# Tuning a minibinder against the resolvase RusA

A methionine lies on a strand near the start of the target's chain, offering both a flexible, greasy side chain and a backbone that another strand can pair with. The target is the crossover junction endodeoxyribonuclease RusA from Alphaproteobacteria, and the binder is a 92-residue miniprotein. Every structure and binding outcome here was computed, and none came from experiment.

Target sequence: MVARMITVDLPFPPSVNNLFRNAQKGRVKTERYAEWANVAGWMLKSQKPGRVEGKFALALVVQRKDNRKRDIGNLLKAVEDLLVEHGVIQDDSLAERIHIAWGEAPEGCRVTVGAVS

Starting binder sequence: GPFNLELRFGSPGLDPKNIKKSQVKEVKKEVKEIIKMLPGFAKSNLIVLEMILEDTIKVIEEVKDPKSKKNRDQFLKALKKLLKKVKKRLAQ

Folding the sequences together gives this model.
Amino acid sequence: MVARMITVDLPFPPSVNNLFRNAQKGRVKTERYAEWANVAGWMLKSQKPGRVEGKFALALVVQRKDNRKRDIGNLLKAVEDLLVEHGVIQDDSLAERIHIAWGEAPEGCRVTVGAVS
Amino acid sequence: GPFNLELRFGSPGLDPKNIKKSQVKEVKKEVKEIIKMLPGFAKSNLIVLEMILEDTIKVIEEVKDPKSKKNRDQFLKALKKLLKKVKKRLAQ
């Protein structure tokens, strides 16, 4: 079996602080997160990414969309959870190295994952 | 757009204690092919490739067993050649 390096383009992700809100029946997904996850899920599936098994390295490049101050580190969680949900990675805890930076990403963000030991 | 690159030197298919001569030939060929592709790699590709190479080199270098050492050294030389070019691209 050979190792893979997979790159996908996704829309600009919501901040981790904006994924859930309190409701009468407990915590629920925000409308923003639910909509993003739906669109990003279809985009991810259409790119036919395959999967990376085991421990992985990840690079996330996010394109600025406005002049707001933003904590780039808060943009990772939604992307990782989407990759887990669709089976591209097995679990967030298997990340060995992570790189996050502002940069060019044609659909909003670009994520690459690859297997490591 | 989508990008999927198979790395034959990657951990799941590699036994660093028992690197065969045929695997040395394969990695030299693979390194040559990847070097030709590097101008088209996005920054995220280069970053993850660097991480994979560093991890693989570390795993191989930790092997103390003299069995297959000649093949292991040649395999490492090929990976280090690629890593140097990746680091050069990232420094630009």

At the start, the binder's first strand paired with that methionine, Met5, and with the target's Thr7, while its second helix lay across the target's sheet. Each variant was made from, and compared with, the best design so far, called the template. Mutations always refer to the binder.

## 1. Positions 13, 44 and 45

When it came to glycine 13 to methionine, serine 44 to asparagine and asparagine 45 to valine, predicted binding stayed about where it was. Loop position 13 made no lasting contact either way. On the helix, Asn44 exchanged a hydrogen bond to the target's Thr112 for one to its Arg110 backbone. Val45 gave up hydrogen bonds to the target's Thr7 and Thr112 but met Met5. Gains and losses may have cancelled, and the template was kept.

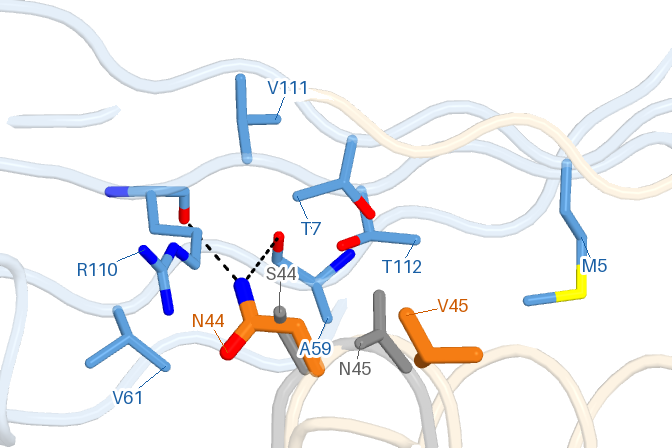
Serine 44 to asparagine and asparagine 45 to valine near the target's Met5, Thr7, Arg110 and Thr112, with old side chains gray, new ones orange and target residues blue. Throughout, dashed lines are the polar contacts of just the one model drawn; the text goes by what most predictions agree on, which may be fewer bonds.

## 2. Position 7

The leucine 7 to isoleucine variant's predicted engagement with the target remained steady. This loop residue lost a backbone hydrogen bond to the target's Ala3 and leaned against Met5, which the binder's Leu49 no longer touched. The exchange was not carried forward.

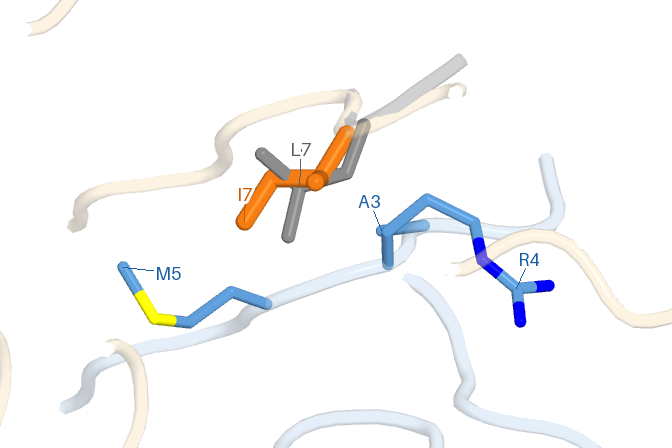
Leucine 7 to isoleucine beside the target's Ala3, Arg4 and Met5.

## 3. Position 8

The computed verdict on arginine 8 to isoleucine was essentially unchanged binding. The loop arginine had only grazed the target's Val2, and isoleucine found no regular partner, so there was probably little to lose. The template stayed.

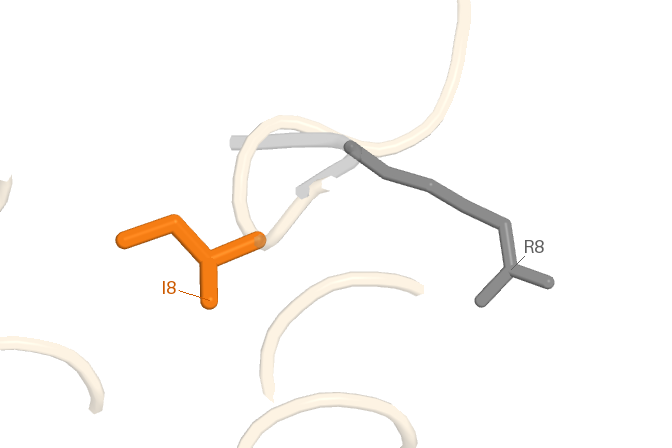
Arginine 8 to isoleucine, with the old binder overlaid on the new pose and no target residue near enough to draw.

## 4. Position 42

For alanine 42 to glycine, the call was that predicted binding was flat. Removing the methyl group from this loop residue ended a faint contact with the target's Arg110, which apparently mattered little. Alanine was retained.

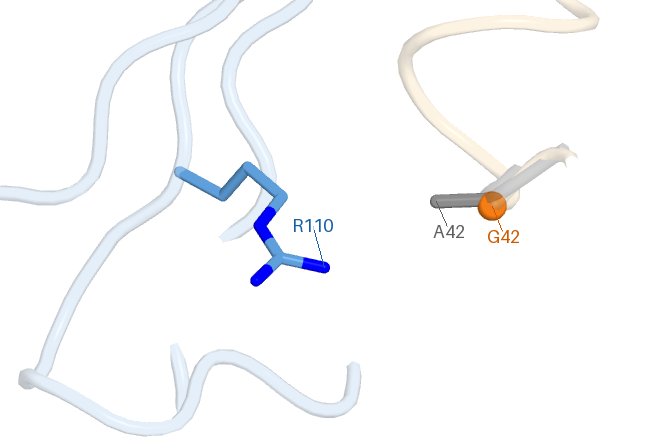
Alanine 42 to glycine beside the target's Arg110.

## 5. Position 13

Modelled binding after glycine 13 to tyrosine was on par with the template's. Glycine had no dependable contact, and the large ring merely brushed the target's Val2. Bulk seemed to offer little this far out, and the mutation was dropped.

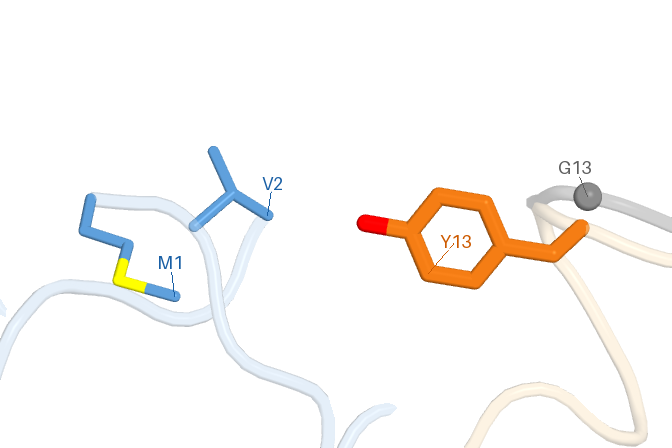
Glycine 13 to tyrosine near the target's Met1 and Val2.

## 6. Position 45

The takeaway for asparagine 45 to glutamine was that predicted binding improved greatly. Asparagine had hydrogen-bonded to the target's Thr7 and Thr112. Glutamine, one methylene longer, kept the Thr7 bond, released Thr112, and rested against both Met5 and Thr7. The extra reach probably let this helix residue bury more surface while still satisfying its polar tip. This variant became the template.

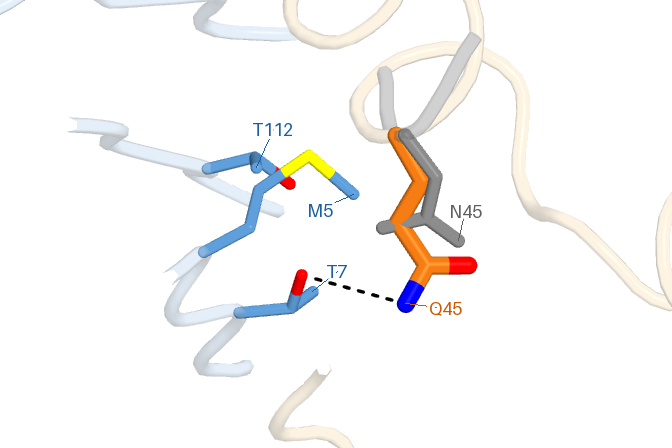
Asparagine 45 to glutamine among the target's Met5, Thr7 and Thr112.

## 7. Position 42

When it came to alanine 42 to leucine, predicted binding got worse. Both residues lay against the target's Arg110, so the contacts alone did not explain the drop. Since glycine had been tolerated, the spot may have little room for a large side chain. Alanine stayed.

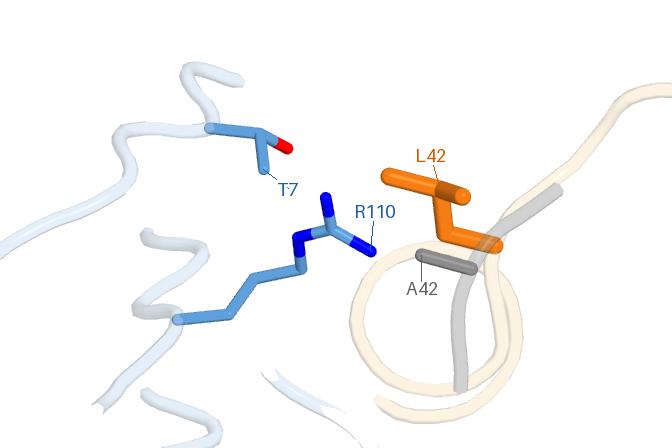
Alanine 42 to leucine near the target's Thr7 and Arg110.

## 8. Position 10

The glycine 10 to asparagine variant's predicted engagement with the target intensified. Glycine had made no stable contact. Asparagine hydrogen-bonded through its backbone to the target's Arg4 and through its side chain to the backbone of Ala115, while the binder's Pro12 settled against Arg4. Tying the loop to two target strands plausibly steadied it, and this variant became the template.

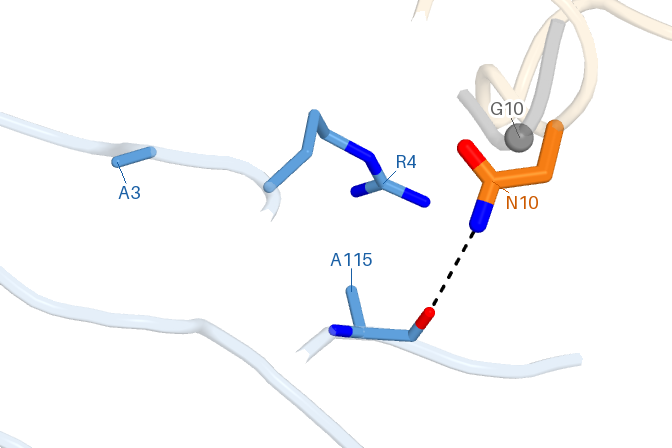
Glycine 10 to asparagine with the target's Ala3, Arg4 and Ala115.

## 9. Positions 12, 52 and 59

The computed verdict on proline 12 to arginine, isoleucine 52 to threonine and valine 59 to phenylalanine was reduced binding. Where proline had rested on the target's Arg4, arginine brought a like charge close. On the helix, Thr52 still covered the target's Gly114, though with a more polar group, and Phe59 lost a faint touch on Ser117. Repulsion was a plausible cause but was not isolated. The template was kept.

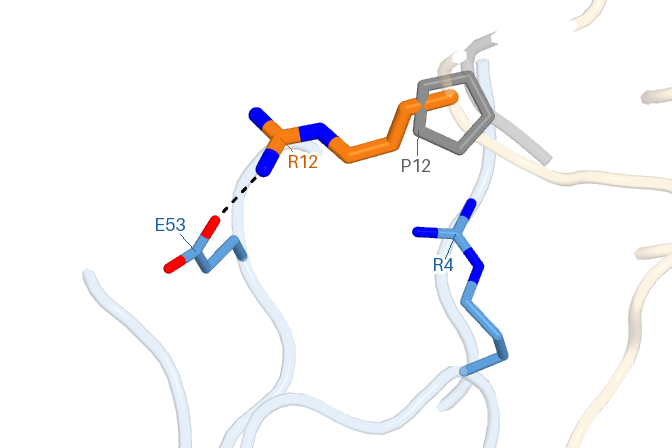
Proline 12 to arginine near the target's Arg4 and Glu53.

## 10. Positions 44, 45 and 55

For serine 44 to aspartate, glutamine 45 to tyrosine and aspartate 55 to asparagine, the call was that predicted binding was sharply down. Asp44 preserved the hydrogen bond to the target's Thr112. Tyr45 touched the target's Met5 but lost Thr7, and Asn55 lay against Val116 without aspartate's hydrogen bonds to Ser117. Either polar loss could have contributed, and all three mutations were discarded.

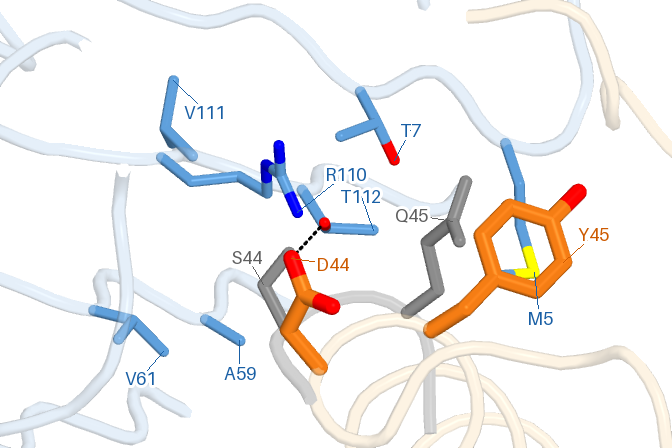
Serine 44 to aspartate and glutamine 45 to tyrosine near the target's Met5, Thr7, Arg110 and Thr112.

## 11. Position 22

Modelled binding after serine 22 to lysine matched the template's closely. Neither residue, on the binder's first helix, engaged the target, so the added charge had no evident partner. Serine remained.

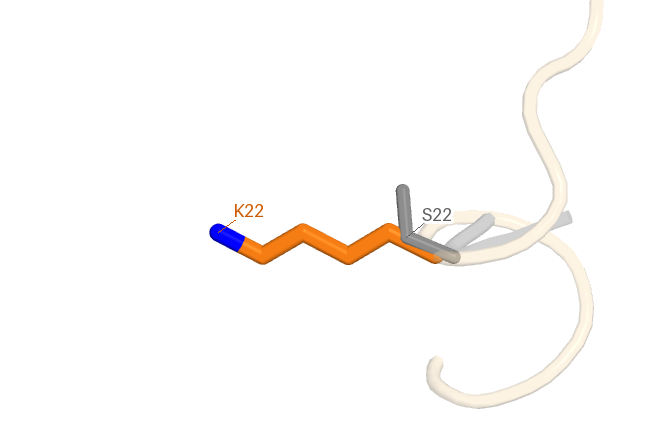
Serine 22 to lysine, with no target residue near enough to draw.

## 12. Position 47

The takeaway for isoleucine 47 to glutamate was that predicted binding deteriorated. From the second helix, isoleucine had covered the target's Ala59 and His99, whereas glutamate reached only His99. A carboxylate is costly to strip of water and probably suited this largely nonpolar patch poorly. Isoleucine was kept.

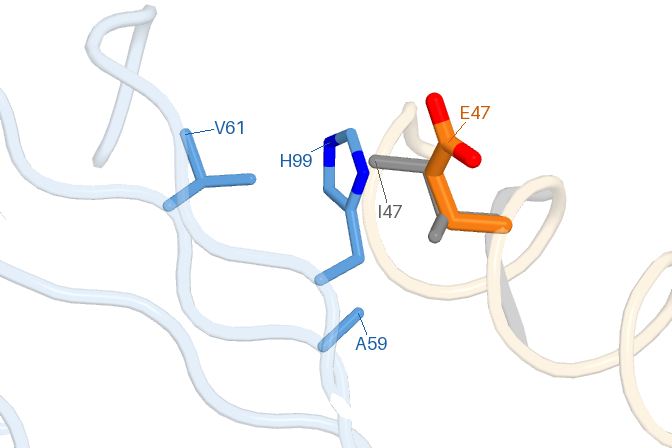
Isoleucine 47 to glutamate facing the target's Ala59, Val61 and His99.

## 13. Position 45

When it came to glutamine 45 to glutamate, predicted binding hardly moved. Glutamate lost the contact with the target's Met5 but still lay against Thr7 and hydrogen-bonded to it. This suggested that length and a polar tip mattered more than neutrality or touching Met5, although the binder's Phe3 also gained contacts that may have compensated. Glutamine stayed.

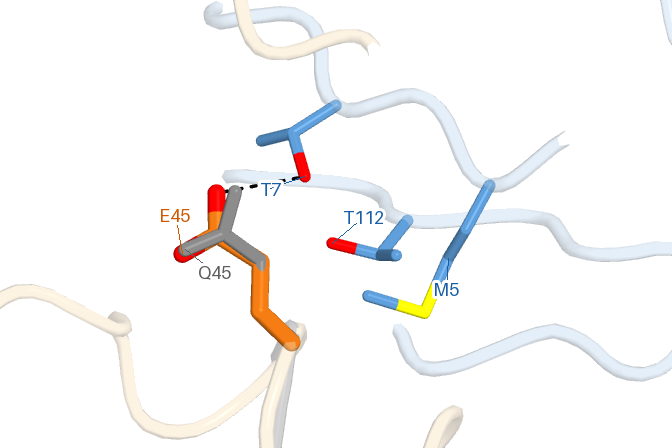
Glutamine 45 to glutamate among the target's Met5, Thr7 and Thr112.

## 14. Positions 5, 10 and 48

With leucine 5 to methionine, asparagine 10 to phenylalanine and valine 48 to isoleucine, predicted engagement with the target faded badly. The binder's new methionine still touched the target's Met5 but lost their backbone pairing. Phe10 forfeited the loop's hydrogen bonds to the target's Arg4 and Ala115. Ile48 added the target's Ala57 to valine's contacts with Met5, Leu58, Ala59 and Thr112, perhaps crowding them. No single mutation could be blamed, and none was kept.

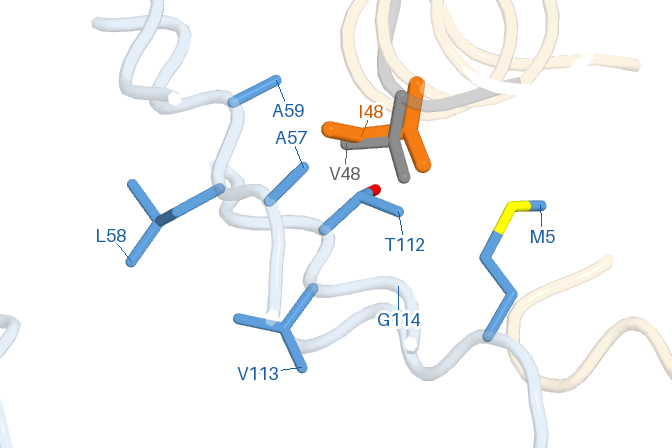
Valine 48 to isoleucine against the target's Met5, Ala57, Leu58, Ala59 and Thr112.

## 15. Positions 42, 55 and 59

The computed verdict on alanine 42 to threonine, aspartate 55 to leucine and valine 59 to isoleucine was greatly reduced binding. Thr42 only skimmed the target's Arg110, and Ile59 had no lasting contact. Leu55 met the target's Arg97 and Val116 but could not replace aspartate's hydrogen bonds to Ser117, and the binder shifted on the target. Both variants lacking Asp55 had fared badly, though each carried other mutations. The template stood.

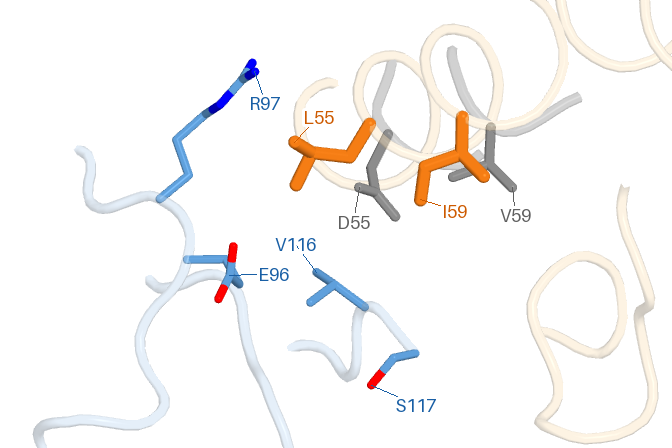
Aspartate 55 to leucine and valine 59 to isoleucine near the target's Arg97, Val116 and Ser117.

## 16. Positions 2, 43 and 54

For proline 2 to alanine, lysine 43 to isoleucine and glutamate 54 to aspartate, the call was that predicted binding was level. Position 2 moved from the target's Thr7, Val8 and Asp9 to Gln47. Ile43 lost lysine's contact with the target's Val61 and its hydrogen bond to the Trp102 backbone, while Asp54 preserved the salt bridge to Arg97. Additional strand pairing may have offset the losses. The template was unchanged.

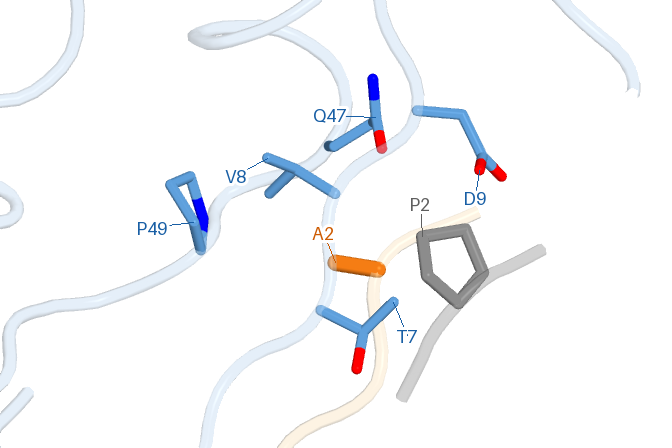
Proline 2 to alanine near the target's Thr7, Val8, Asp9 and Gln47.

## 17. Positions 6, 23 and 52

Modelled binding after glutamate 6 to aspartate, glutamine 23 to glutamate and isoleucine 52 to valine was better than the template's. Asp6 came just within reach of the target's Arg4, Glu23 stayed clear of the interface, and Val52 covered Gly114 as isoleucine had. The binder's Phe3 regained backbone pairing with the target's Thr7, and its Leu7 met Met5. A smaller residue at 52 may have let the surfaces settle together, but the credit could not be divided. All three mutations entered the template.

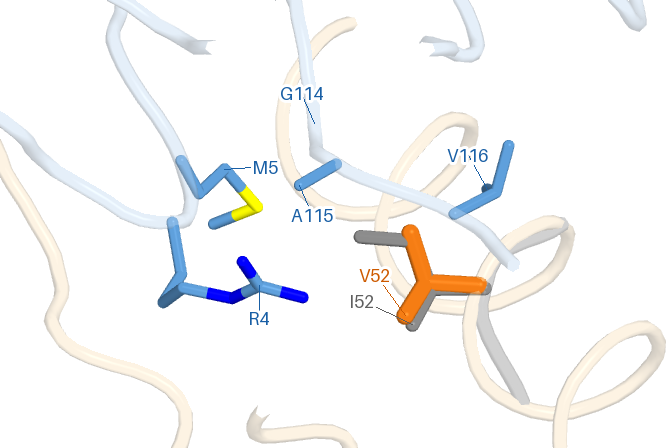
Isoleucine 52 to valine near the target's Met5, Gly114, Ala115 and Val116.

## 18. Positions 2, 5 and 22

The takeaway for proline 2 to valine, leucine 5 to isoleucine and serine 22 to lysine was that predicted binding held steady. Val2 left the target's Thr7 and Val8 and just reached Gln47. Ile5 kept its backbone pairing and side-chain contact with the target's Met5, though not its bond to Arg4, and Lys22 touched nothing. The mutations were not adopted.

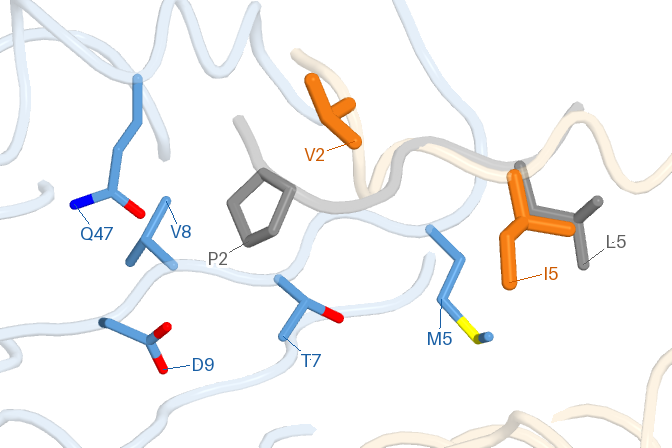
Proline 2 to valine and leucine 5 to isoleucine near the target's Met5, Thr7, Val8 and Gln47.

## What this target wants

The best design was variant 17, which carried Asp6, Asn10, Glu23, Gln45 and Val52. Its predicted binding was far better than that of the starting binder, and its interface was modelled with confidence.

Final binder sequence: GPFNLDLRFNSPGLDPKNIKKSEVKEVKKEVKEIIKMLPGFAKSQLIVLEMVLEDTIKVIEEVKDPKSKKNRDQFLKALKKLLKKVKKRLAQ

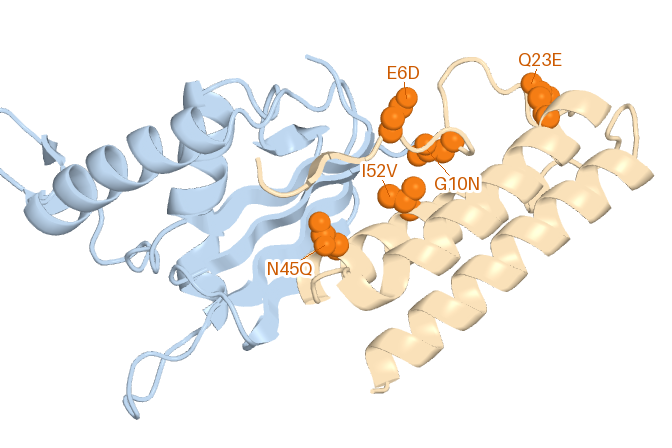
The final complex, with the target pale blue, the binder pale orange and side chains that differ from the start as orange spheres.

The predictions favored a binder strand paired with the target's Arg4, Met5 and Thr7, with leucine or isoleucine at binder position 5. The clearest gains came from a long polar side chain at 45, glutamine or equally glutamate, reaching the target's Thr7, and from asparagine at 10, linking its Arg4 and Ala115.

Along the helix, the favored design laid nonpolar Ile47, Val48, Met51 and Val52 on the target's sheet, with polar residues around them. Its Ser44 bonded to the target's Thr112, an acid at 54 paired with Arg97, and Asp55 held Ser117. Binder positions 2, 8, 13 and 22 appeared tolerant.

The predictions argued against a bulky residue at 42 and a negative charge at 47. Less certainly, because these mutations came in groups, they also argued against a positive charge at 12 beside the target's Arg4, and against giving up the hydrogen bonds made by binder positions 5, 10, 45 and 55.